# Mutational analysis of a nanobody designed against a DUF2007 protein

The target was a DUF2007 domain-containing protein from a Bacteroidales bacterium; the sequence used may represent one domain of it.

Target sequence: MKEEHKSETTLVFTGLKWEAEIIKGLLESNDIRCIVENSSLSVFSPYIDSQGAKIFVLNENAELAKNLIENKEE

Starting nanobody sequence: QVQLVESGGGLVQAGGSLRLSCAASGYTSSLLIVGWYRQAPGKERELVAGILLRAGATYYADSVKGRFTISRDNAKNTVYLQMNSLKPEDTAVYYCAANAGIYDPSPYWGQGTQVTVSS

The two are predicted to dock like this:
Amino acid sequence: MKEEHKSETTLVFTGLKWEAEIIKGLLESNDIRCIVENSSLSVFSPYIDSQGAKIFVLNENAELAKNLIENKEE
Amino acid sequence: QVQLVESGGGLVQAGGSLRLSCAASGYTSSLLIVGWYRQAPGKERELVAGILLRAGATYYADSVKGRFTISRDNAKNTVYLQMNSLKPEDTAVYYCAANAGIYDPSPYWGQGTQVTVSS
Repeated sequence: MKEEHKSETTLVFTGLKWEAEIIKGLLESNDIRCIVENSSLSVFSPYIDSQGAKIFVLNENAELAKNLIENKEE
Repeated sequence: QVQLVESGGGLVQAGGSLRLSCAASGYTSSLLIVGWYRQAPGKERELVAGILLRAGATYYADSVKGRFTISRDNAKNTVYLQMNSLKPEDTAVYYCAANAGIYDPSPYWGQGTQVTVSS
């Protein structure tokens, strides 16, 4: 089941686990189902011991999801 | 390149309040998320609060919920941490961190600002 959805999904966020939690909440409040995959990050961190996360959405929702996340100013 | 500068730290009595600022400069239009972290001597740096700049969605560590409020003023490229009902255990150096790009997990860090809460 999980492996099948990767062929039908688009990565829309890579970051820290807490960041993924707020982005997951944002996407779900807009009726976009997302899958959060825990991952090792190459985040440089003598300062924090952090785990990373990736968020995937269905291909059809990828552009909407990115627009909700991205800060487009000016 | 983005530069972050924290300010607003200081000495305050328990029960008091402080407001920290994280001012961003450089290519700030790419910033997605700002987090406030803190580090007490001998301890690991820990997340305190975070905010998604466009949508305003927030995250709080359990230890600060109800006492701290993160907010932003996008026109000033500044994120704030309002800290109320301060306790001695809130004593730490506070750092802001900012991420750019939805695929780049490497944050920019500020230099830190000291908060000391006396009993």

The site comprised a target helix bearing Trp18, Glu19, Ile22, Ile23 and Leu26, the helical segment Lys66–Glu70 with the following Asn71 and Lys72, the strand Leu11–Leu16, and a loop spanning Phe44–Ile48. Numbering is sequential along each chain rather than by an antibody scheme.

All structures and binding effects described here were computed, not measured. Each mutant was built from and compared with the reference, the best design up to that point. All mutations were in the nanobody.

## 1. R54S, A57L and Y103L

This mutant was predicted to strengthen binding and became the reference. In CDR2, Ser54 hydrogen-bonded to the backbone of target Ile69, whereas arginine had reached that of Asn67. Leu57 packed against the target's Ile22 and Leu26, a nonpolar patch that alanine had scarcely reached. In CDR3, Leu103 gave up tyrosine's hydrogen bond to target Leu11 but added contact with Phe13. Improved hydrophobic packing may have contributed, although no mutation was tested alone.

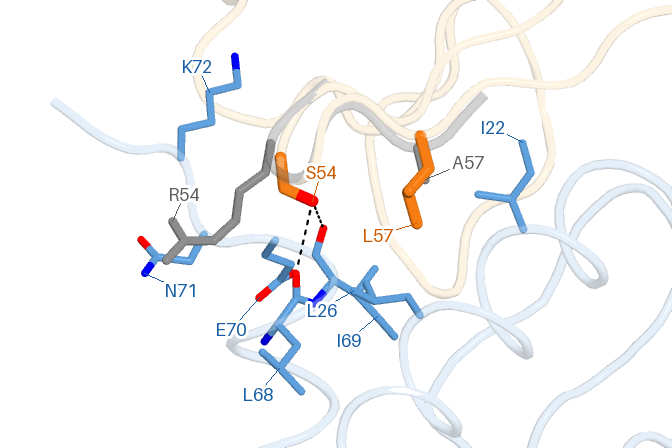
R54S and A57L near target Ile22, Leu26 and Leu68–Lys72, with old side chains in gray, new ones in orange and target residues in blue. Each close-up shows one of several predicted models, with close polar atoms joined by dashes; the text goes by what most predictions agree on, which may be fewer bonds.

## 2. S54E and Y59T

The pair was predicted to weaken binding greatly. Glu54 lost serine's hydrogen bond to the target's Ile69 backbone and its contact with Glu70, whose negative charge may have repelled it. Thr59, also in CDR2, still touched target Ile22 but no longer reached Trp18 as the tyrosine ring had. Either change could have been responsible.

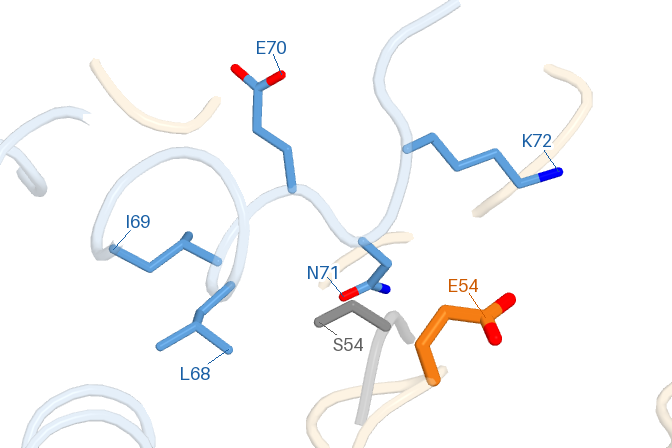
S54E beside target residues Leu68–Lys72.

## 3. T28L, V34S and L52Y

A large weakening of binding was predicted. In CDR1, position 28 had no stable target contact and position 34 only grazed target Trp18, before and after mutation. In CDR2, Tyr52 kept leucine's packing on target Ile22 and Ile23, added Leu26 and Ile69, and hydrogen-bonded to the Leu68 and Ile69 backbone. However, the nanobody's Ser54 lost its own bond to Ile69. The tyrosine may have displaced it, or replacing the normally inward-facing Val34 may have unsettled the fold.

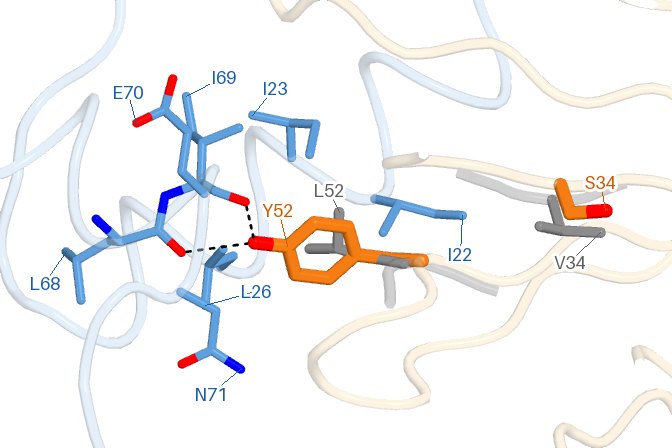
L52Y and V34S, with target Ile22, Ile23, Leu26 and Leu68–Asn71.

## 4. L52R

L52R alone was predicted to weaken binding severely. The complex could not be modelled reliably, so the new contacts were unknown. Leucine had rested on the target's Ile22 and Ile23, a nonpolar surface probably ill suited to a charged side chain.

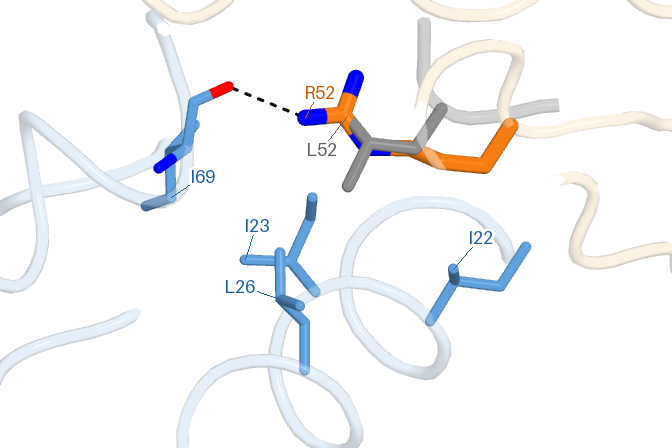
L52R with target Ile22, Ile23, Leu26 and Ile69.

## 5. I33V

Predicted binding was essentially unchanged by this CDR1 mutation, and the reference was retained. Valine kept isoleucine's packing against target Trp18 and Glu19 but lost Phe13. A slightly shorter branched, nonpolar side chain appeared sufficient.

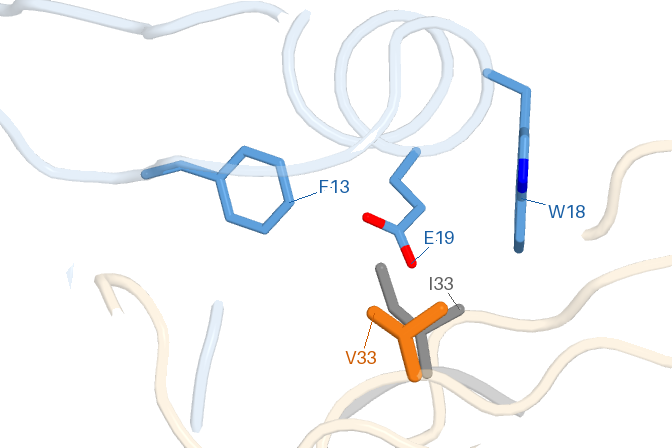
I33V beside target Phe13, Trp18 and Glu19.

## 6. I102R and S106I

These CDR3 mutations were predicted to strengthen binding, and both were carried forward. Arg102 preserved isoleucine's packing on target Val12, Lys66, Ile69 and Glu70, as well as the main-chain hydrogen bond with Thr14. It added a salt bridge to Glu70 and a hydrogen bond to the Val12 backbone, despite lying near the like-charged Lys66. Position 106 went from no stable contact to a marginal one with target Phe44. Elsewhere, the nanobody's Leu31 and Asn74 engaged target Lys72. Arginine, with its nonpolar stem and charged tip, was the likelier contributor, but its effect was not isolated.

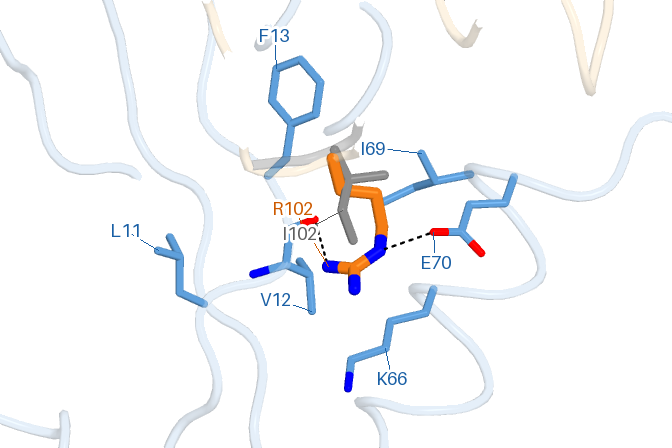
I102R among target Leu11–Phe13, Lys66, Ile69 and Glu70.

## 7. G50A

Adding a methyl group at this CDR2 position was predicted to weaken binding sharply. Glycine had lightly touched target Trp18 and Ile22, and alanine packed against Trp18. The nanobody's Ile33 lost target Phe13, while its Leu31 and Leu53 lost Lys72. This suggested that there was no room for a side chain without shifting the interface.

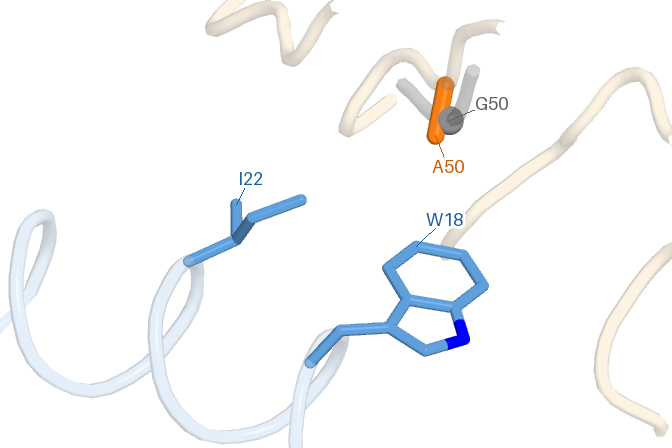
G50A next to target Trp18 and Ile22.

## 8. I33F

I33F was also predicted to weaken binding greatly. Although larger than isoleucine, phenylalanine retained only target Trp18 and Glu19, losing Phe13 and Ile23. The nanobody's Leu31 and Leu53 separated from target Lys72, and Ser54 lost a hydrogen bond to the Leu68 backbone. Since valine had been tolerated without Phe13, the bulk of the ring was the more plausible cause.

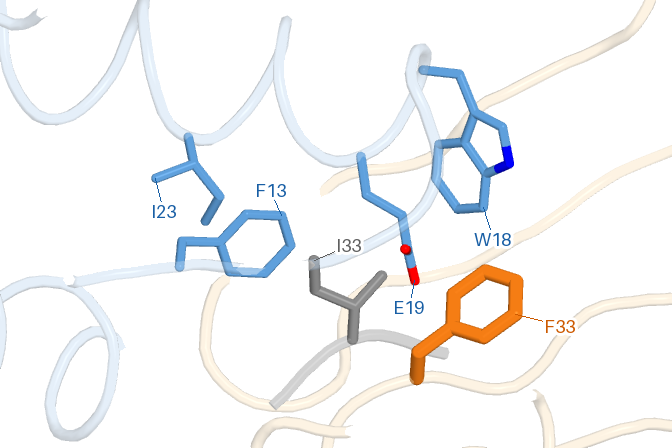
I33F with target Phe13, Trp18, Glu19 and Ile23.

## 9. S54N and R102N

Together, these were predicted to weaken binding substantially. Serine had hydrogen-bonded to the backbone of both Leu68 and Ile69 of the target, but Asn54 kept only the Leu68 bond. Asn102 merely brushed target Thr14, having lost arginine's packing, hydrogen bonds and salt bridge. The losses at position 102 were broader and probably mattered more.

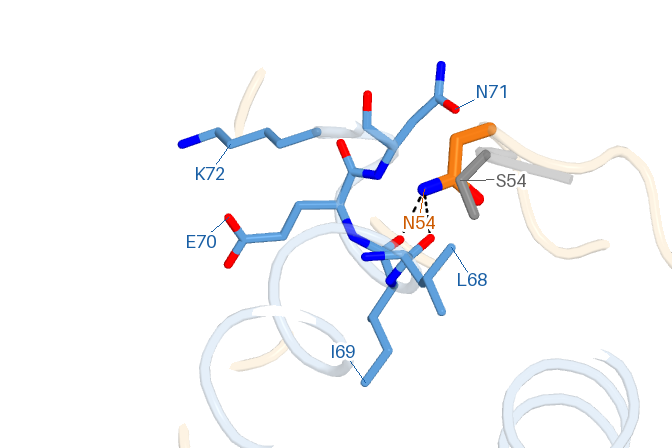
S54N alongside target Leu68–Lys72.

## 10. S54M, P105H and P107I

The combination was predicted to weaken binding. Met54, lacking a hydroxyl, lost serine's hydrogen bonds to the target backbone. In CDR3, His105 traded proline's packing on target Thr14, Leu41 and Phe44 for Gly15, Leu16 and a hydrogen bond to Glu19. Position 107, previously without stable contact, only grazed target Phe44 and Ser45. Contacts with target Lys72 were also lost, and the gains apparently did not compensate.

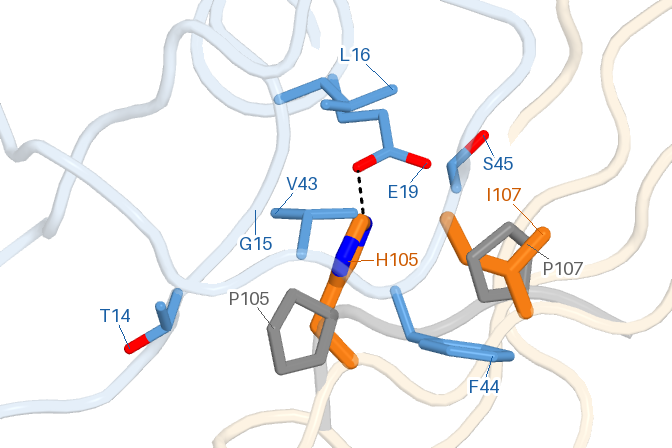
P105H and P107I near target Thr14–Leu16, Glu19 and Val43–Ser45.

## 11. L53I, S54F and R102Y

This mutant was predicted to weaken binding considerably. Ile53 lost leucine's contact with target Lys72. Phe54 packed on target Glu70 and Asn71 and formed a backbone hydrogen bond to Asn71, but gave up serine's bonds to Leu68 and Ile69. Tyr102 kept the main-chain bond with target Thr14 and much of the packing, but not the Glu70 salt bridge or the Val12 hydrogen bond. Aromatic bulk seemed a poor substitute for these polar interactions.

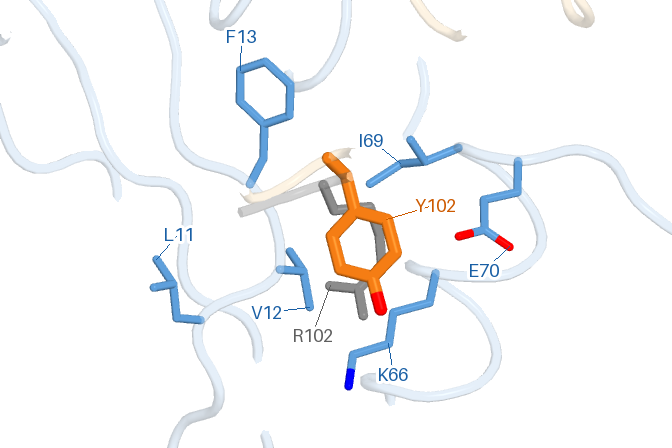
R102Y with target Leu11–Phe13, Lys66, Ile69 and Glu70.

## 12. S30D, G50Y and R102V

The mutations were predicted to weaken binding severely, and no dependable binding mode emerged. Ser30, in CDR1, had made no stable contact. Valine could not reproduce the salt bridge from Arg102 to target Glu70, and tyrosine at position 50 probably overfilled a space where even alanine had been unfavorable.

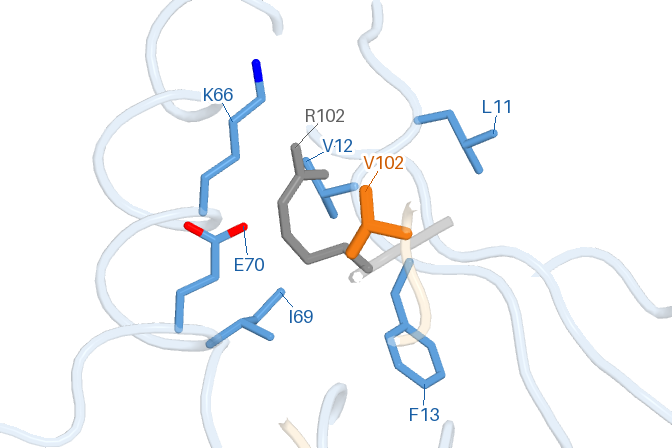
R102V overlaid on the pose of the reference, near target Val12, Lys66, Ile69 and Glu70.

## 13. I33N

Asparagine at position 33 was predicted to weaken binding. It hydrogen-bonded to target Glu19 but lost isoleucine's packing on Phe13, Trp18 and Ile23, and the nanobody's Leu31 and Leu53 again left target Lys72. The new polar bond apparently did not repay the loss of hydrophobic contact.

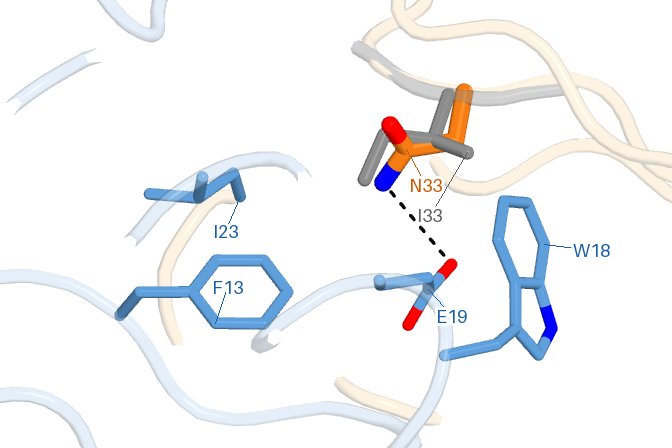
I33N beside target Phe13, Trp18, Glu19 and Ile23.

## 14. P107Y

This single mutation was predicted to strengthen binding and gave the new reference. Proline had made no stable contact, whereas tyrosine packed against target Leu16, Glu19 and Phe44 and hydrogen-bonded to Glu19. The nanobody's Asn99 also gained a hydrogen bond to Glu19. A hydroxyl-bearing ring appeared to suit this mixed nonpolar and acidic patch, which isoleucine had barely reached in mutant 10.

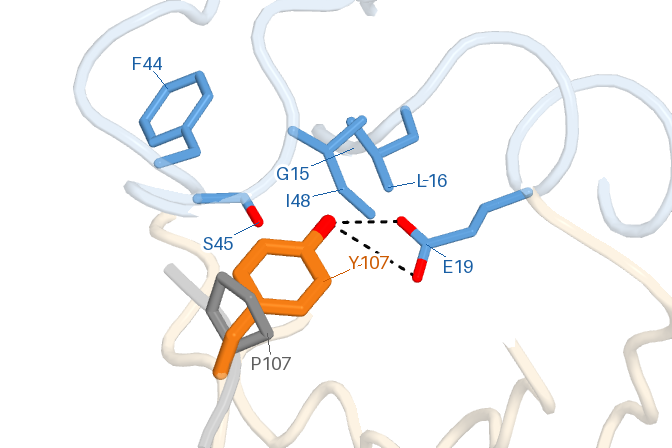
P107Y near target Gly15, Leu16, Glu19, Phe44, Ser45 and Ile48.

## 15. A55T

A55T was predicted to leave binding about the same and was not adopted. Alanine lightly touched target Leu26, and threonine added only a slight contact with Leu68, consistent with a peripheral position in CDR2.

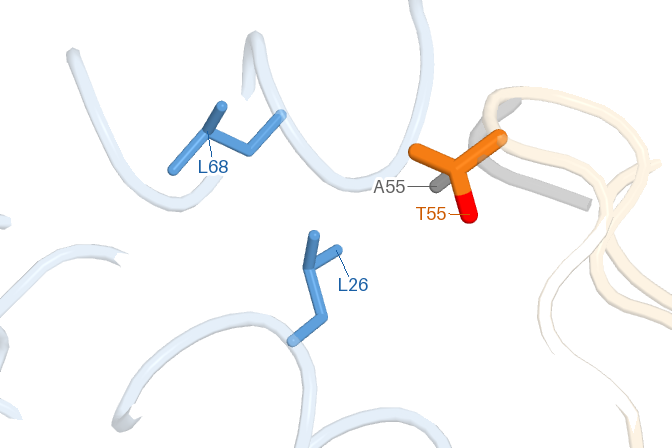
A55T with target Leu26 and Leu68.

## 16. N99F and R102F

The CDR3 pair was predicted to weaken binding, so the reference stood. Phe99 added packing on target Phe13 and Gly15 but lost asparagine's hydrogen bond to Glu19. Phe102 kept the main-chain bond with target Thr14 but lost the Glu70 salt bridge and the contacts with Val12 and Phe13. Both target glutamates thus lost a polar partner, which may explain the result.

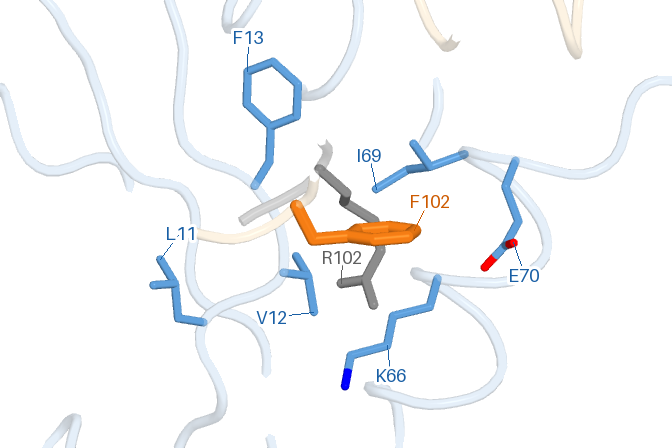
R102F among target Leu11–Phe13, Lys66, Ile69 and Glu70.

## Final design and preferences of the target

Mutant 14 was the best design, carrying R54S, A57L, I102R, Y103L, S106I and P107Y. It was predicted to bind far more strongly than the starting nanobody, with a confidently modelled interface.

Final sequence: QVQLVESGGGLVQAGGSLRLSCAASGYTSSLLIVGWYRQAPGKERELVAGILLSAGLTYYADSVKGRFTISRDNAKNTVYLQMNSLKPEDTAVYYCAANAGRLDPIYYWGQGTQVTVSS

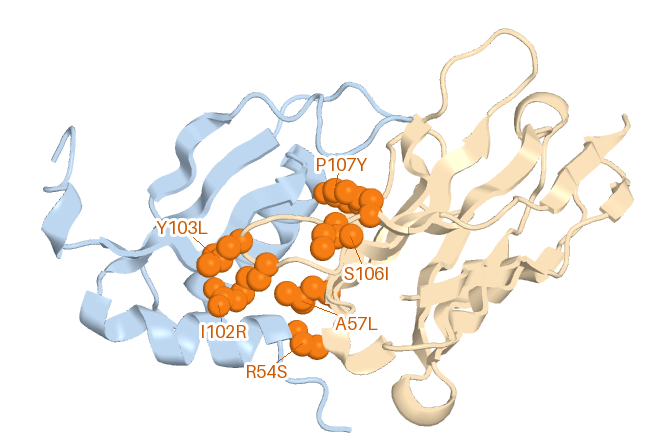
The final complex, with the target in pale blue, the nanobody in pale orange and side chains that differ from the start as orange spheres.

The predictions favored closely fitted nonpolar side chains against the target helix from Trp18 to Leu26: isoleucine or valine at nanobody position 33 and leucine at 52 and 57, with glycine leaving room at 50. The nanobody's Tyr37, Leu47 and Tyr59 surrounded target Trp18, while Arg45 and Trp109 covered target Tyr47.

Around this core, they favored specific polar partners: Ser54 for the target backbone at Leu68 and Ile69, Arg102 for Glu70, and Tyr107, supported by Asn99, for Glu19. The nanobody's Arg102 and Leu103 also hydrogen-bonded to the target strand at Thr14. The evidence for Tyr107 came from a single mutation, whereas that for positions 54, 57, 99, 102 and 103 came only from combinations.

The predictions argued against a side chain at position 50, an aromatic or polar residue at 33, and a positive charge at 52. Every mutant that replaced Ser54 or Arg102 also fared worse, and lost contact with target Lys72 often accompanied weaker predicted binding.